User: I'm looking at a nanobody modelled against a PRC-barrel domain-containing protein from an unclassified Candidatus Bathyarchaeota archaeon. Residues are numbered straight along each chain, not by an antibody scheme.

Target sequence: MFMRPSELEGKNVIETGGRILGTVSGIEFDLSSWKVTHLKVQLSYDSVESLGYKRPRLGRVEIKVPVDVVKAVSDVITIDKSIKDLRRPT

Starting nanobody: QVQLVETGGGLVQPGGSLRLSCTASGFSGSIVRWTWYRQAPGKQRELVAVINLLSGSKNYTDSVRGRFTISRDNTKNMVYLQMNSLKPEDTAVYYCNVLDLDSWGQGTQVTVSS

Modelled complex:
């Protein structure tokens, strides 16, 4: 079964607590292995401060989520990490 | 609700091979992470193998590395565990899990005896 990157874009990413982390804005993959490595996720407004980012005046905060934490893809993407687990290290 | 069915177990001599299958039904999306566990009599269930279908990464517990291979069916919501060079200590009921479910299938018995 195949899925185009555009079919992932815009899907909500749901963290282990059931909250929306953000929406998929793209993918990254490693050219040396030809494997997908990360989802690019534009954070929801509520997630920005929860993850330790400052809210920008313009635009959105985008983070990389390793695909190794993805459990399933449906109308949403579910992951096995919480917002706490993904929070920026100090 | 997601239902898990494990098949392919049996009785085999040491050094033999088996291929287990896991089918998940009742989920309308694509399951990305599939896990095999096993439980020997009197022991706790232990991790055996994991596959991530997005990255293609595979991981194994040390005792099976090099002998077992987890893989996917390209057309079905199904994964396999190819078990080669089987040893008596591999005797267990094998279970798959997805989505970190609290519920389990009936499993499939693997018995390796001389």
């Amino acid at each position: 079964m195949f899925m185009r990157p555009s079919e992932l874009e815009g899907k909500n990413v749901i963290e282990t607590g059931g909250r929306i982390l953000g929406t998929v804005s793209g993918i990254e993959f490693d050219l040396s292995s030809w494997k997908v490595t990360h989802l690019k996720v534009q954070l929801s407004y509520d997630s920005v401060e929860s993850l330790g980012y400052k809210r920008p005046r313009l635009g959105r905060v985008e983070i990389k989520v390793p695909v190794d934490v993805v459990k399933a893809v449906s109308d949403v993407i579910t992951i096995d990490k919480s917002i706490k687990d993904l929070r920026r290290p100090t | 609700q997601v239902q898990l069915v494990e098949t392919g177990g049996g009785l085999v001599q040491p050094g033999g091979s088996l291929r287990l299958s896991c089918t998940a039904s009742g989920f309308s999306g694509s399951i990305v992470r599939w896990t095999w566990y096993r439980q020997a009599p009197g022991k706790q269930r232990e991790l055996v193998a994991v596959i991530n279908l997005l990255s293609g990464s595979k991981n194994y517990t040390d005792s099976v590395r090099g002998r077992f291979t987890i893989s996917r069916d390209n057309t079905k919501n199904m994964v396999y565990l190819q078990m080669n060079s089987l040893k008596p200590e591999d005797t267990a009921v094998y279970y798959c899990n997805v989505l970190d479910l609290d519920s389990w299938g009936q499993g499939t018995q693997v018995t390796v005896s001389s």

How does the starting design sit on the target?

Advisor: One caution first: the structures and the binding effects we discuss are all computed, not measured, so whether any of these designs really binds is unknown.

In the model, the nanobody lies along target residues 67 to 73, with Asp80 close by. Its first loop, CDR1, runs beside the strand Lys71 to Val73. There, the binder's Ser30, Val32 and Arg33 make backbone-to-backbone hydrogen bonds with the target's Val73 and Lys71. Phe27 rests on Ala72, Val32 covers Val70, Lys71 and Ala72, and Arg33 forms a salt bridge with Asp80.

CDR2 handles the stretch before the strand. Asn52 hydrogen-bonds to the backbone of Val67, Leu54 sits against Val67 and Val70, and Ser55 and Ser57 both hydrogen-bond to Asp68. In CDR3, Leu99 lies against Lys71 while Asp100 forms a salt bridge with it. A framework residue, Asn74, adds a backbone hydrogen bond with Met1.

User: The first step puts leucine in place of Arg33, the CDR1 residue that pairs with Asp80. What happens?

Advisor: The swap is predicted to be very harmful, so the template stays as it is. The model finds no reliable placement for this variant, which leaves no new contacts to read. The likely reason is charge: leucine can still be greasy against a neighbor, but it can't form a salt bridge with the target's Asp80.

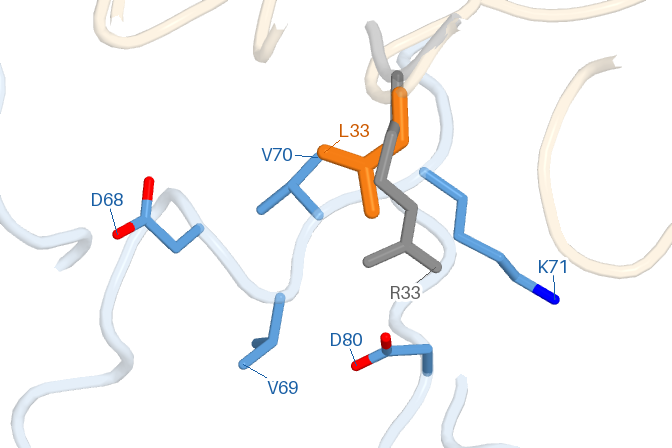
Leucine (orange) in place of Arg33 (gray), laid onto the earlier design's pose, with the target's Asp68, Val69, Val70, Lys71 and Asp80 in blue. In every panel, a dashed line is a polar contact in that particular model; the description keeps to bonds found in a majority of the models.

User: The next step has two swaps: phenylalanine in place of Arg33, and tryptophan in place of Asp100, the CDR3 residue bridged to Lys71. Does a pair of aromatics do the job?

Advisor: This pair is also expected to hurt badly, and the template is unchanged. Again there is no dependable pose. Both swaps remove a charge that had an opposite partner on the target, Asp80 for Arg33 and Lys71 for Asp100, which may be the trouble. The result can't be divided between them, though losing Arg33 was already costly by itself.

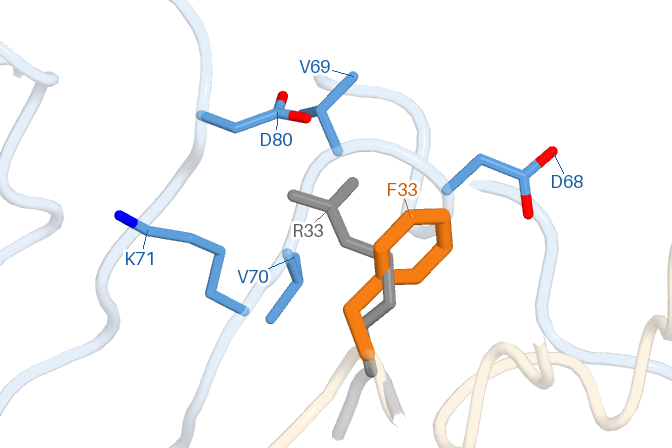
Phenylalanine in place of Arg33, laid onto the earlier design's pose, with the target's Asp68, Val69, Val70, Lys71 and Asp80.

User: Then glutamine replaces Ile31 in CDR1, which only grazes Lys71 and Ala72, and valine replaces Ser55 in CDR2, which hydrogen-bonds to Asp68. How does that step fare?

Advisor: It is expected to be a far weaker binder, and the template holds. The complex has no trustworthy pose here either. Valine has no polar group in its side chain, so it can't replace the serine's hydrogen bond to Asp68, and that is a plausible part of the loss. Since glutamine arrives at the same time, neither swap can be blamed alone.

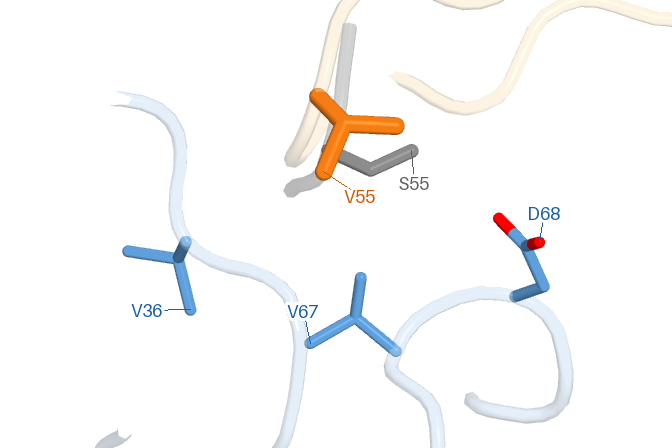
Valine in place of Ser55, with the target's Val36, Val67 and Asp68.

User: Now aspartate in place of Leu99. The leucine lies against Lys71 in the template, so the swap sets another negative charge near a positive one. Is that useful?

Advisor: It's predicted to be strongly harmful, and Leu99 stays. The model gives no reliable pose, so we can't see where the aspartate would go. Asp100 next door already pairs with Lys71, so a second acid probably adds little to offset the loss of a greasy side chain.

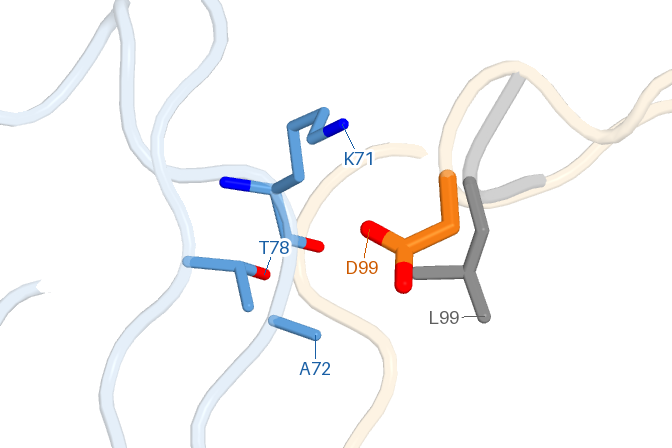
Aspartate in place of Leu99, with the target's Lys71, Ala72 and Thr78.

User: The next step combines asparagine in place of Ser28, which has no steady target contact, with arginine in place of Asn52, which hydrogen-bonds to the backbone of Val67. What do the predictions say?

Advisor: Together the two are expected to help, so both are carried into the template. Arg52 now hydrogen-bonds to the backbone of Asp68 and lies against that residue, while Asn28 just grazes Ser74. There are costs: Arg33 loses its packing on Asp80, and Ser57 loses its hydrogen bond to Asp68. A positive side chain beside an acidic residue is a sensible match, but no variant tests Arg52 without Asn28, so the credit remains shared.

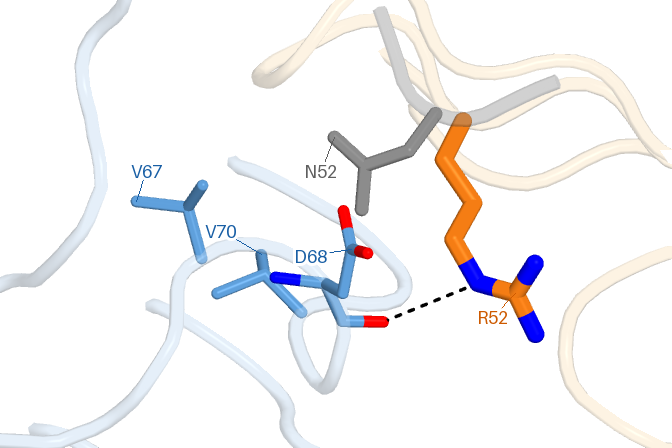
Arginine in place of Asn52, with the target's Val67, Asp68 and Val70.

User: From that template, proline replaces Val98 in CDR3. The valine has no steady target contact. Does the swap matter?

Advisor: Yes, it is predicted to be helpful, and Pro98 joins the template. Its own contact is minimal, a light brush with Lys71. Elsewhere, Arg52 gains a salt bridge with Asp80, while Leu99 gives up its packing on Lys71. The contacts at position 98 don't explain the gain. Proline is more rigid than valine, so it may steady the loop, but that is only a guess.

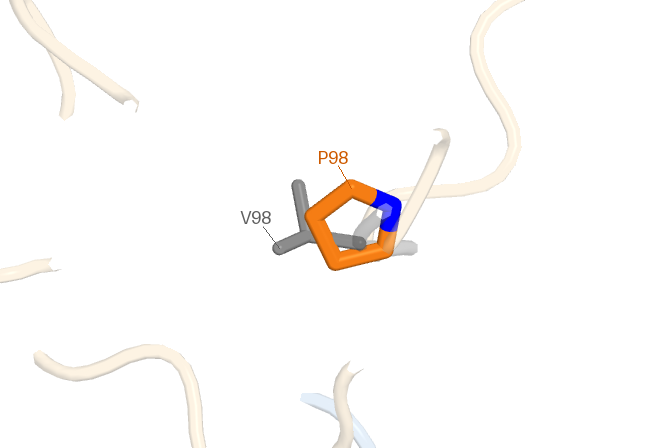
Proline in place of Val98, with no target residue close enough to be drawn.

User: Back to Ile31, which still only grazes Lys71 and Ala72. This step puts phenylalanine there. Is more surface better?

Advisor: Not according to the prediction: the swap is expected to hurt a great deal, and Ile31 remains. Phe31 does settle onto Ala72, so the local contact actually grows. But the salt bridge between Arg52 and Asp80 disappears. The bulkier ring may disturb the surrounding fit, so more contact at one residue needn't mean a better complex.

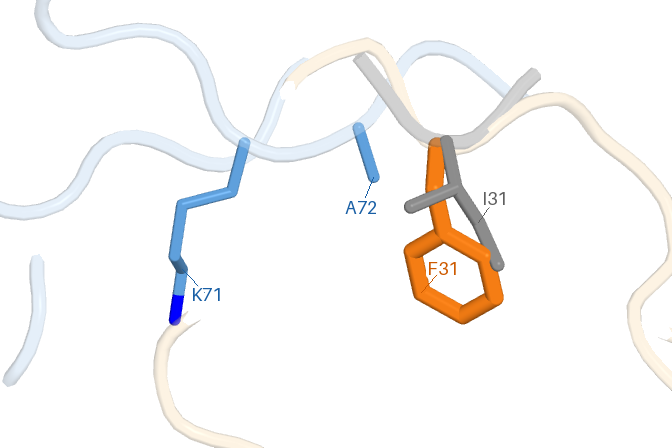
Phenylalanine in place of Ile31, with the target's Lys71 and Ala72.

User: Next is asparagine in place of Ser30. In the template, the serine touches Met1 and makes a backbone hydrogen bond with Val73.

Advisor: That one is predicted to be harmless, neither gain nor loss, so the template keeps serine. Asn30 touches Met1 and keeps the backbone bond with Val73, just as before. Because the bond runs through the backbone, it can survive a change of side chain, which probably accounts for the flat result.

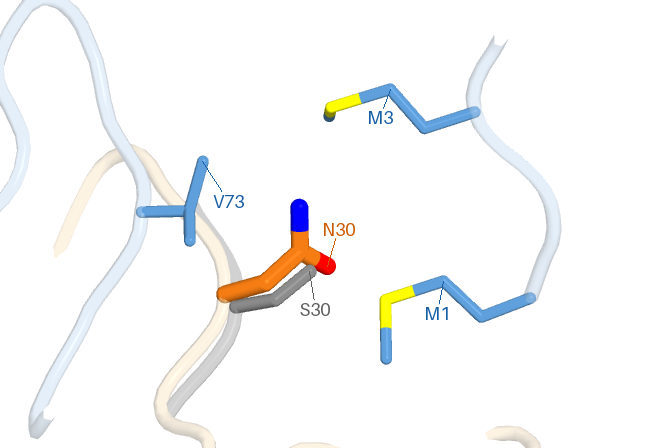
Asparagine in place of Ser30, with the target's Met1, Met3 and Val73.

User: Now tryptophan in place of Val32, in the middle of CDR1. The valine packs against Val70 and Lys71 and has a backbone hydrogen bond with Lys71. Can the site take something so large?

Advisor: It seems so: the swap is expected to make a stronger binder, and Trp32 enters the template. The backbone bond with Lys71 is kept, and the side chain now reaches Met3, Val70 and Val73. Phe27 also picks up Ser74, although Leu54 loses its contact with Val70. The likely reason is that a broad aromatic side chain covers more of this greasy patch than valine can.

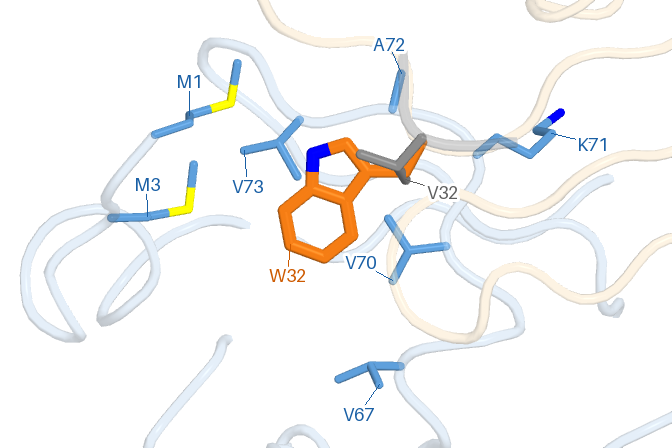
Tryptophan in place of Val32, with the target's Met1, Met3, Val67, Val70, Lys71, Ala72 and Val73.

User: With Trp32 in place, valine is tried for Ser30, whose one remaining contact is the backbone bond with Val73. Does a greasy residue suit the spot?

Advisor: It fits, but it's predicted to make no real difference, so Ser30 stays. Val30 keeps the backbone bond and adds packing on Met1 and Met3. Trp32 also reaches Leu8 and Val67, and Arg33 no longer sits so close to the like-charged Lys71. All that looks favorable, yet the prediction barely moves, and the contacts don't say why.

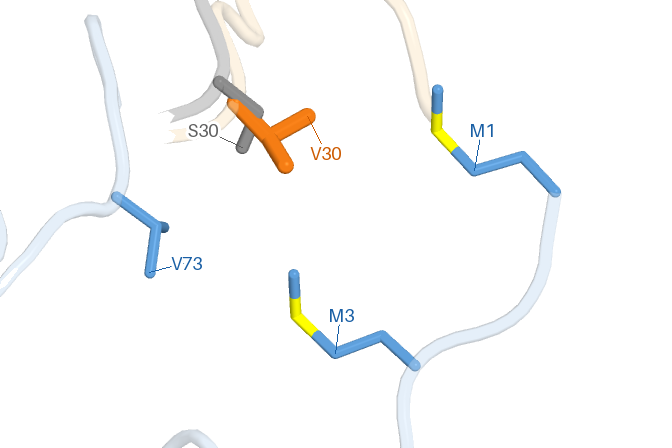
Valine in place of Ser30, with the target's Met1, Met3 and Val73.

User: The next step keeps that valine in place of Ser30 and adds threonine in place of Asp102, a CDR3 residue with no steady target contact.

Advisor: The pair is expected to be about as good a binder as the template, which therefore stays put. Val30 touches Met3 and holds the backbone bond, Trp32 again reaches Leu8 and Val67, and Asn74 touches Met1. Thr102 makes no steady contact either. An acid that isn't paired with the target can apparently go without much consequence.

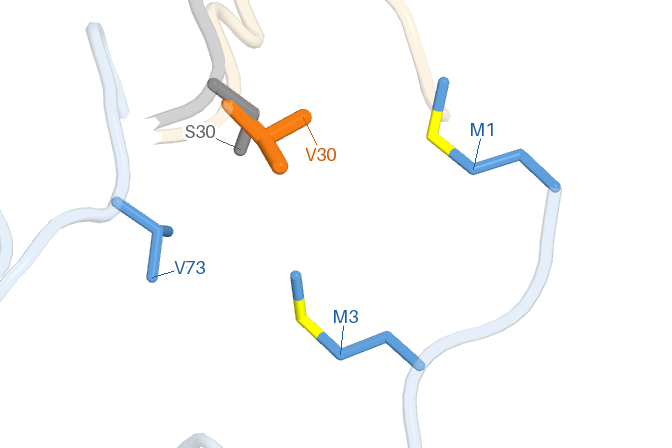
Valine in place of Ser30, with the target's Met1, Met3 and Val73.

User: Two CDR1 swaps now: histidine in place of Asn28, which grazes Ser74, and proline in place of Ser30, with its backbone bond to Val73.

Advisor: This combination is predicted to be very harmful, and neither swap is kept. The model offers no reliable pose. Proline limits how the backbone can bend and bond, so it may upset the pairing with Val73, which both asparagine and valine preserved. Histidine comes along with it, however, so the cause isn't isolated.

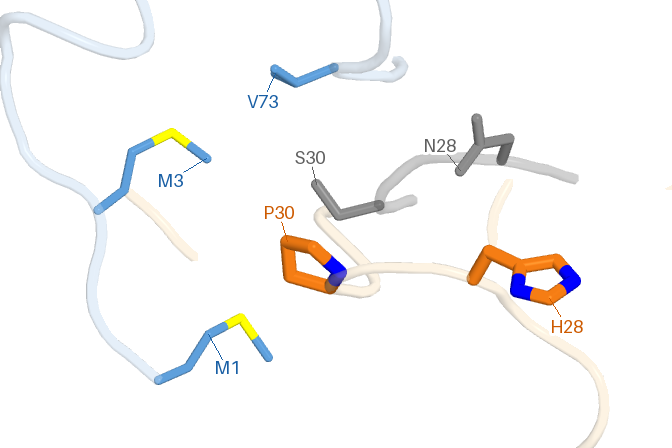
Proline in place of Ser30 and histidine in place of Asn28, with the target's Met1, Met3 and Val73.

User: What about glutamate in place of Asp100? The aspartate has a salt bridge with Lys71, and the charge is the same.

Advisor: Even so, it is expected to be a weaker binder, a plain loss though not a drastic one. Asp100 stays. Glu100 still forms the salt bridge with Lys71, so the listed contacts don't explain the drop. Glutamate is one carbon longer, and the shorter acid may simply fit better.

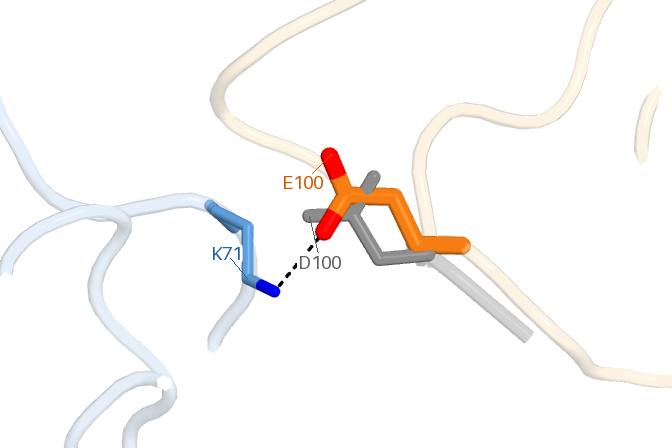
Glutamate in place of Asp100, with the target's Lys71.

User: Arg33 comes up again, this time with serine in its place. In the current template the arginine bridges to Asp80, packs on Lys71 despite the like charge, and has a backbone bond with Lys71.

Advisor: The swap is expected to hurt severely, so the arginine remains. Ser33 keeps the backbone bond and some packing on Lys71, and Arg52 picks up a salt bridge with Asp68. What goes missing is Arg33's salt bridge with Asp80, along with Trp32's contact with Met3. Leucine, phenylalanine and serine all lack the positive charge, which is the most likely common thread.

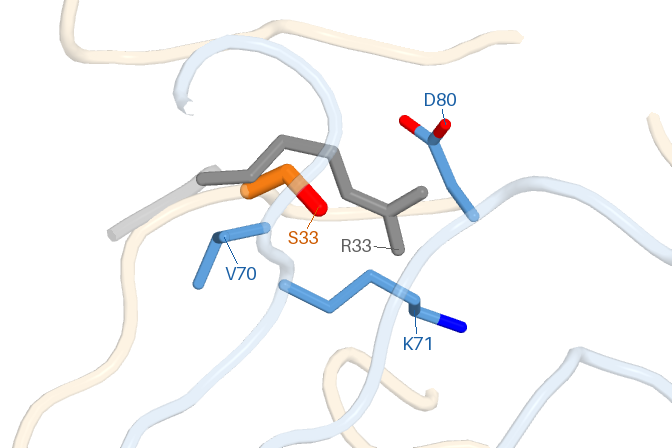
Serine in place of Arg33, with the target's Val70, Lys71 and Asp80.

User: Next, valine in place of Ser30 returns, together with isoleucine in place of Leu53, a CDR2 residue with no steady target contact.

Advisor: This step is predicted to be strongly harmful, and the template doesn't change. Val30 touches Met1 and keeps its backbone bond, Ile53 still makes no steady contact, and Trp32 loses Met3. Valine at position 30 was harmless alone on this same template, so suspicion falls on Ile53. The contacts don't show how it does damage; it may affect the loop's shape.

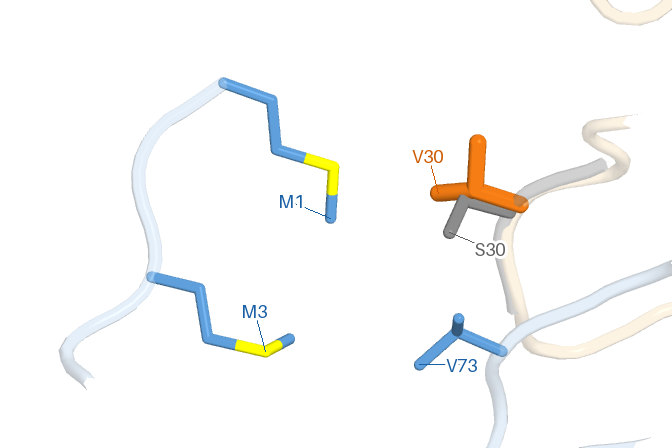
Valine in place of Ser30, with the target's Met1, Met3 and Val73.

User: And valine in place of Ser30 with isoleucine in place of Lys58, another CDR2 residue without a steady contact?

Advisor: That pair is expected to be roughly level with the template, so it isn't adopted. Val30 touches Met3 and keeps the backbone bond, while Ile58 touches nothing steadily. Trp32 trades Met3 for Leu8 and Val67, Asn74 touches Met1, and Arg33 moves away from the like charge of Lys71. Arg52 loses its salt bridge with Asp80. Gains and losses may roughly cancel.

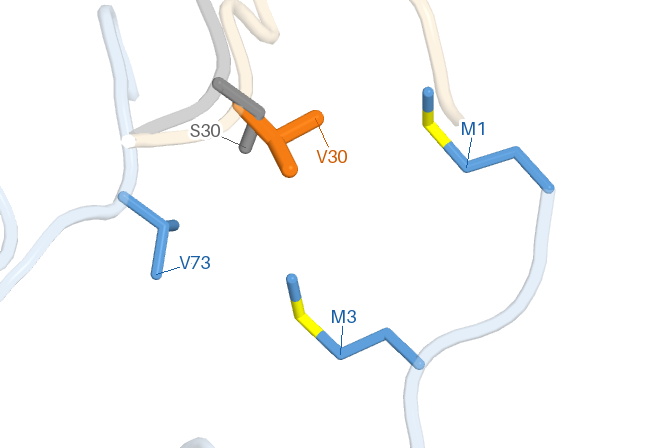
Valine in place of Ser30, with the target's Met1, Met3 and Val73.

User: Now isoleucine in place of Leu54, the CDR2 residue that packs on Val67.

Advisor: It's predicted to be harmless, with no clear advantage, so Leu54 stays. Ile54 keeps Val67 and also reaches Val36, while Trp32 adds Leu8 and Val67. The two side chains are similar in size and equally greasy, which probably explains why either will do.

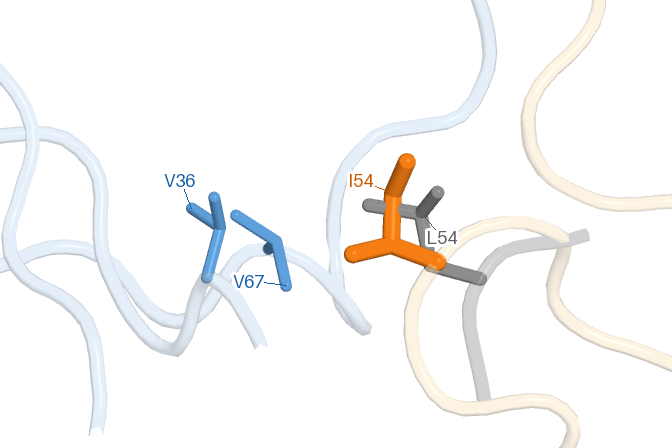
Isoleucine in place of Leu54, with the target's Val36 and Val67.

User: Which design is the best of all, then?

Advisor: It's the template as it now stands, with four changes from the start: Asn28, Trp32, Arg52 and Pro98. It is expected to be a much stronger binder than the starting design.

Best design: QVQLVETGGGLVQPGGSLRLSCTASGFNGSIWRWTWYRQAPGKQRELVAVIRLLSGSKNYTDSVRGRFTISRDNTKNMVYLQMNSLKPEDTAVYYCNPLDLDSWGQGTQVTVSS

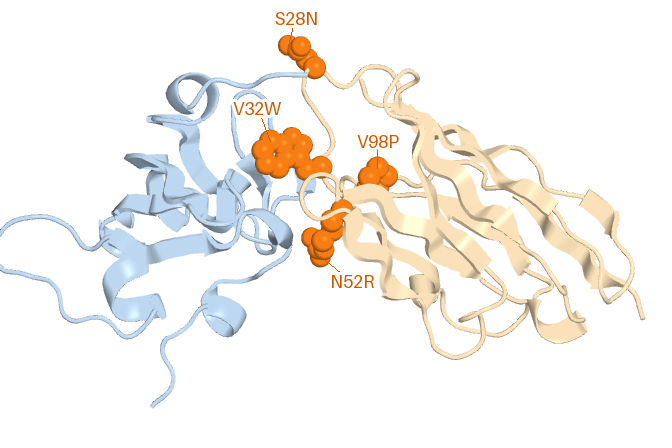
The whole final complex, with the target in pale blue, the binder in pale orange, and the side chains that differ from the start as orange spheres.

User: What does this target want from a binder?

Advisor: The predictions favor a CDR1 that pairs with the strand through its backbone and puts a large aromatic at position 32, over the target's Met3, Val70 and Val73. Position 33 wants a positive charge for Asp80; each of the three uncharged replacements is predicted to be costly. Position 30 accepts serine, asparagine or valine, while proline is best avoided, with the doubt that it was tried only alongside His28. Position 31 favors isoleucine over phenylalanine.

In CDR2, arginine at position 52 looks well suited to Asp68 and Asp80, though its benefit was seen only together with Asn28. Position 54 needs a greasy side chain for Val67, and leucine or isoleucine will serve. Ser55 is worth keeping for its hydrogen bond to Asp68, although its loss was tested only with another swap. Leu53 also seems worth keeping, even without a direct contact.

In CDR3, the predictions favor aspartate at position 100 facing Lys71, with glutamate a poorer substitute. They favor proline at 98 and disfavor an acid at 99. Above all, avoid stripping out charges that are paired with the target, and don't assume that an extra contact means a stronger predicted binder.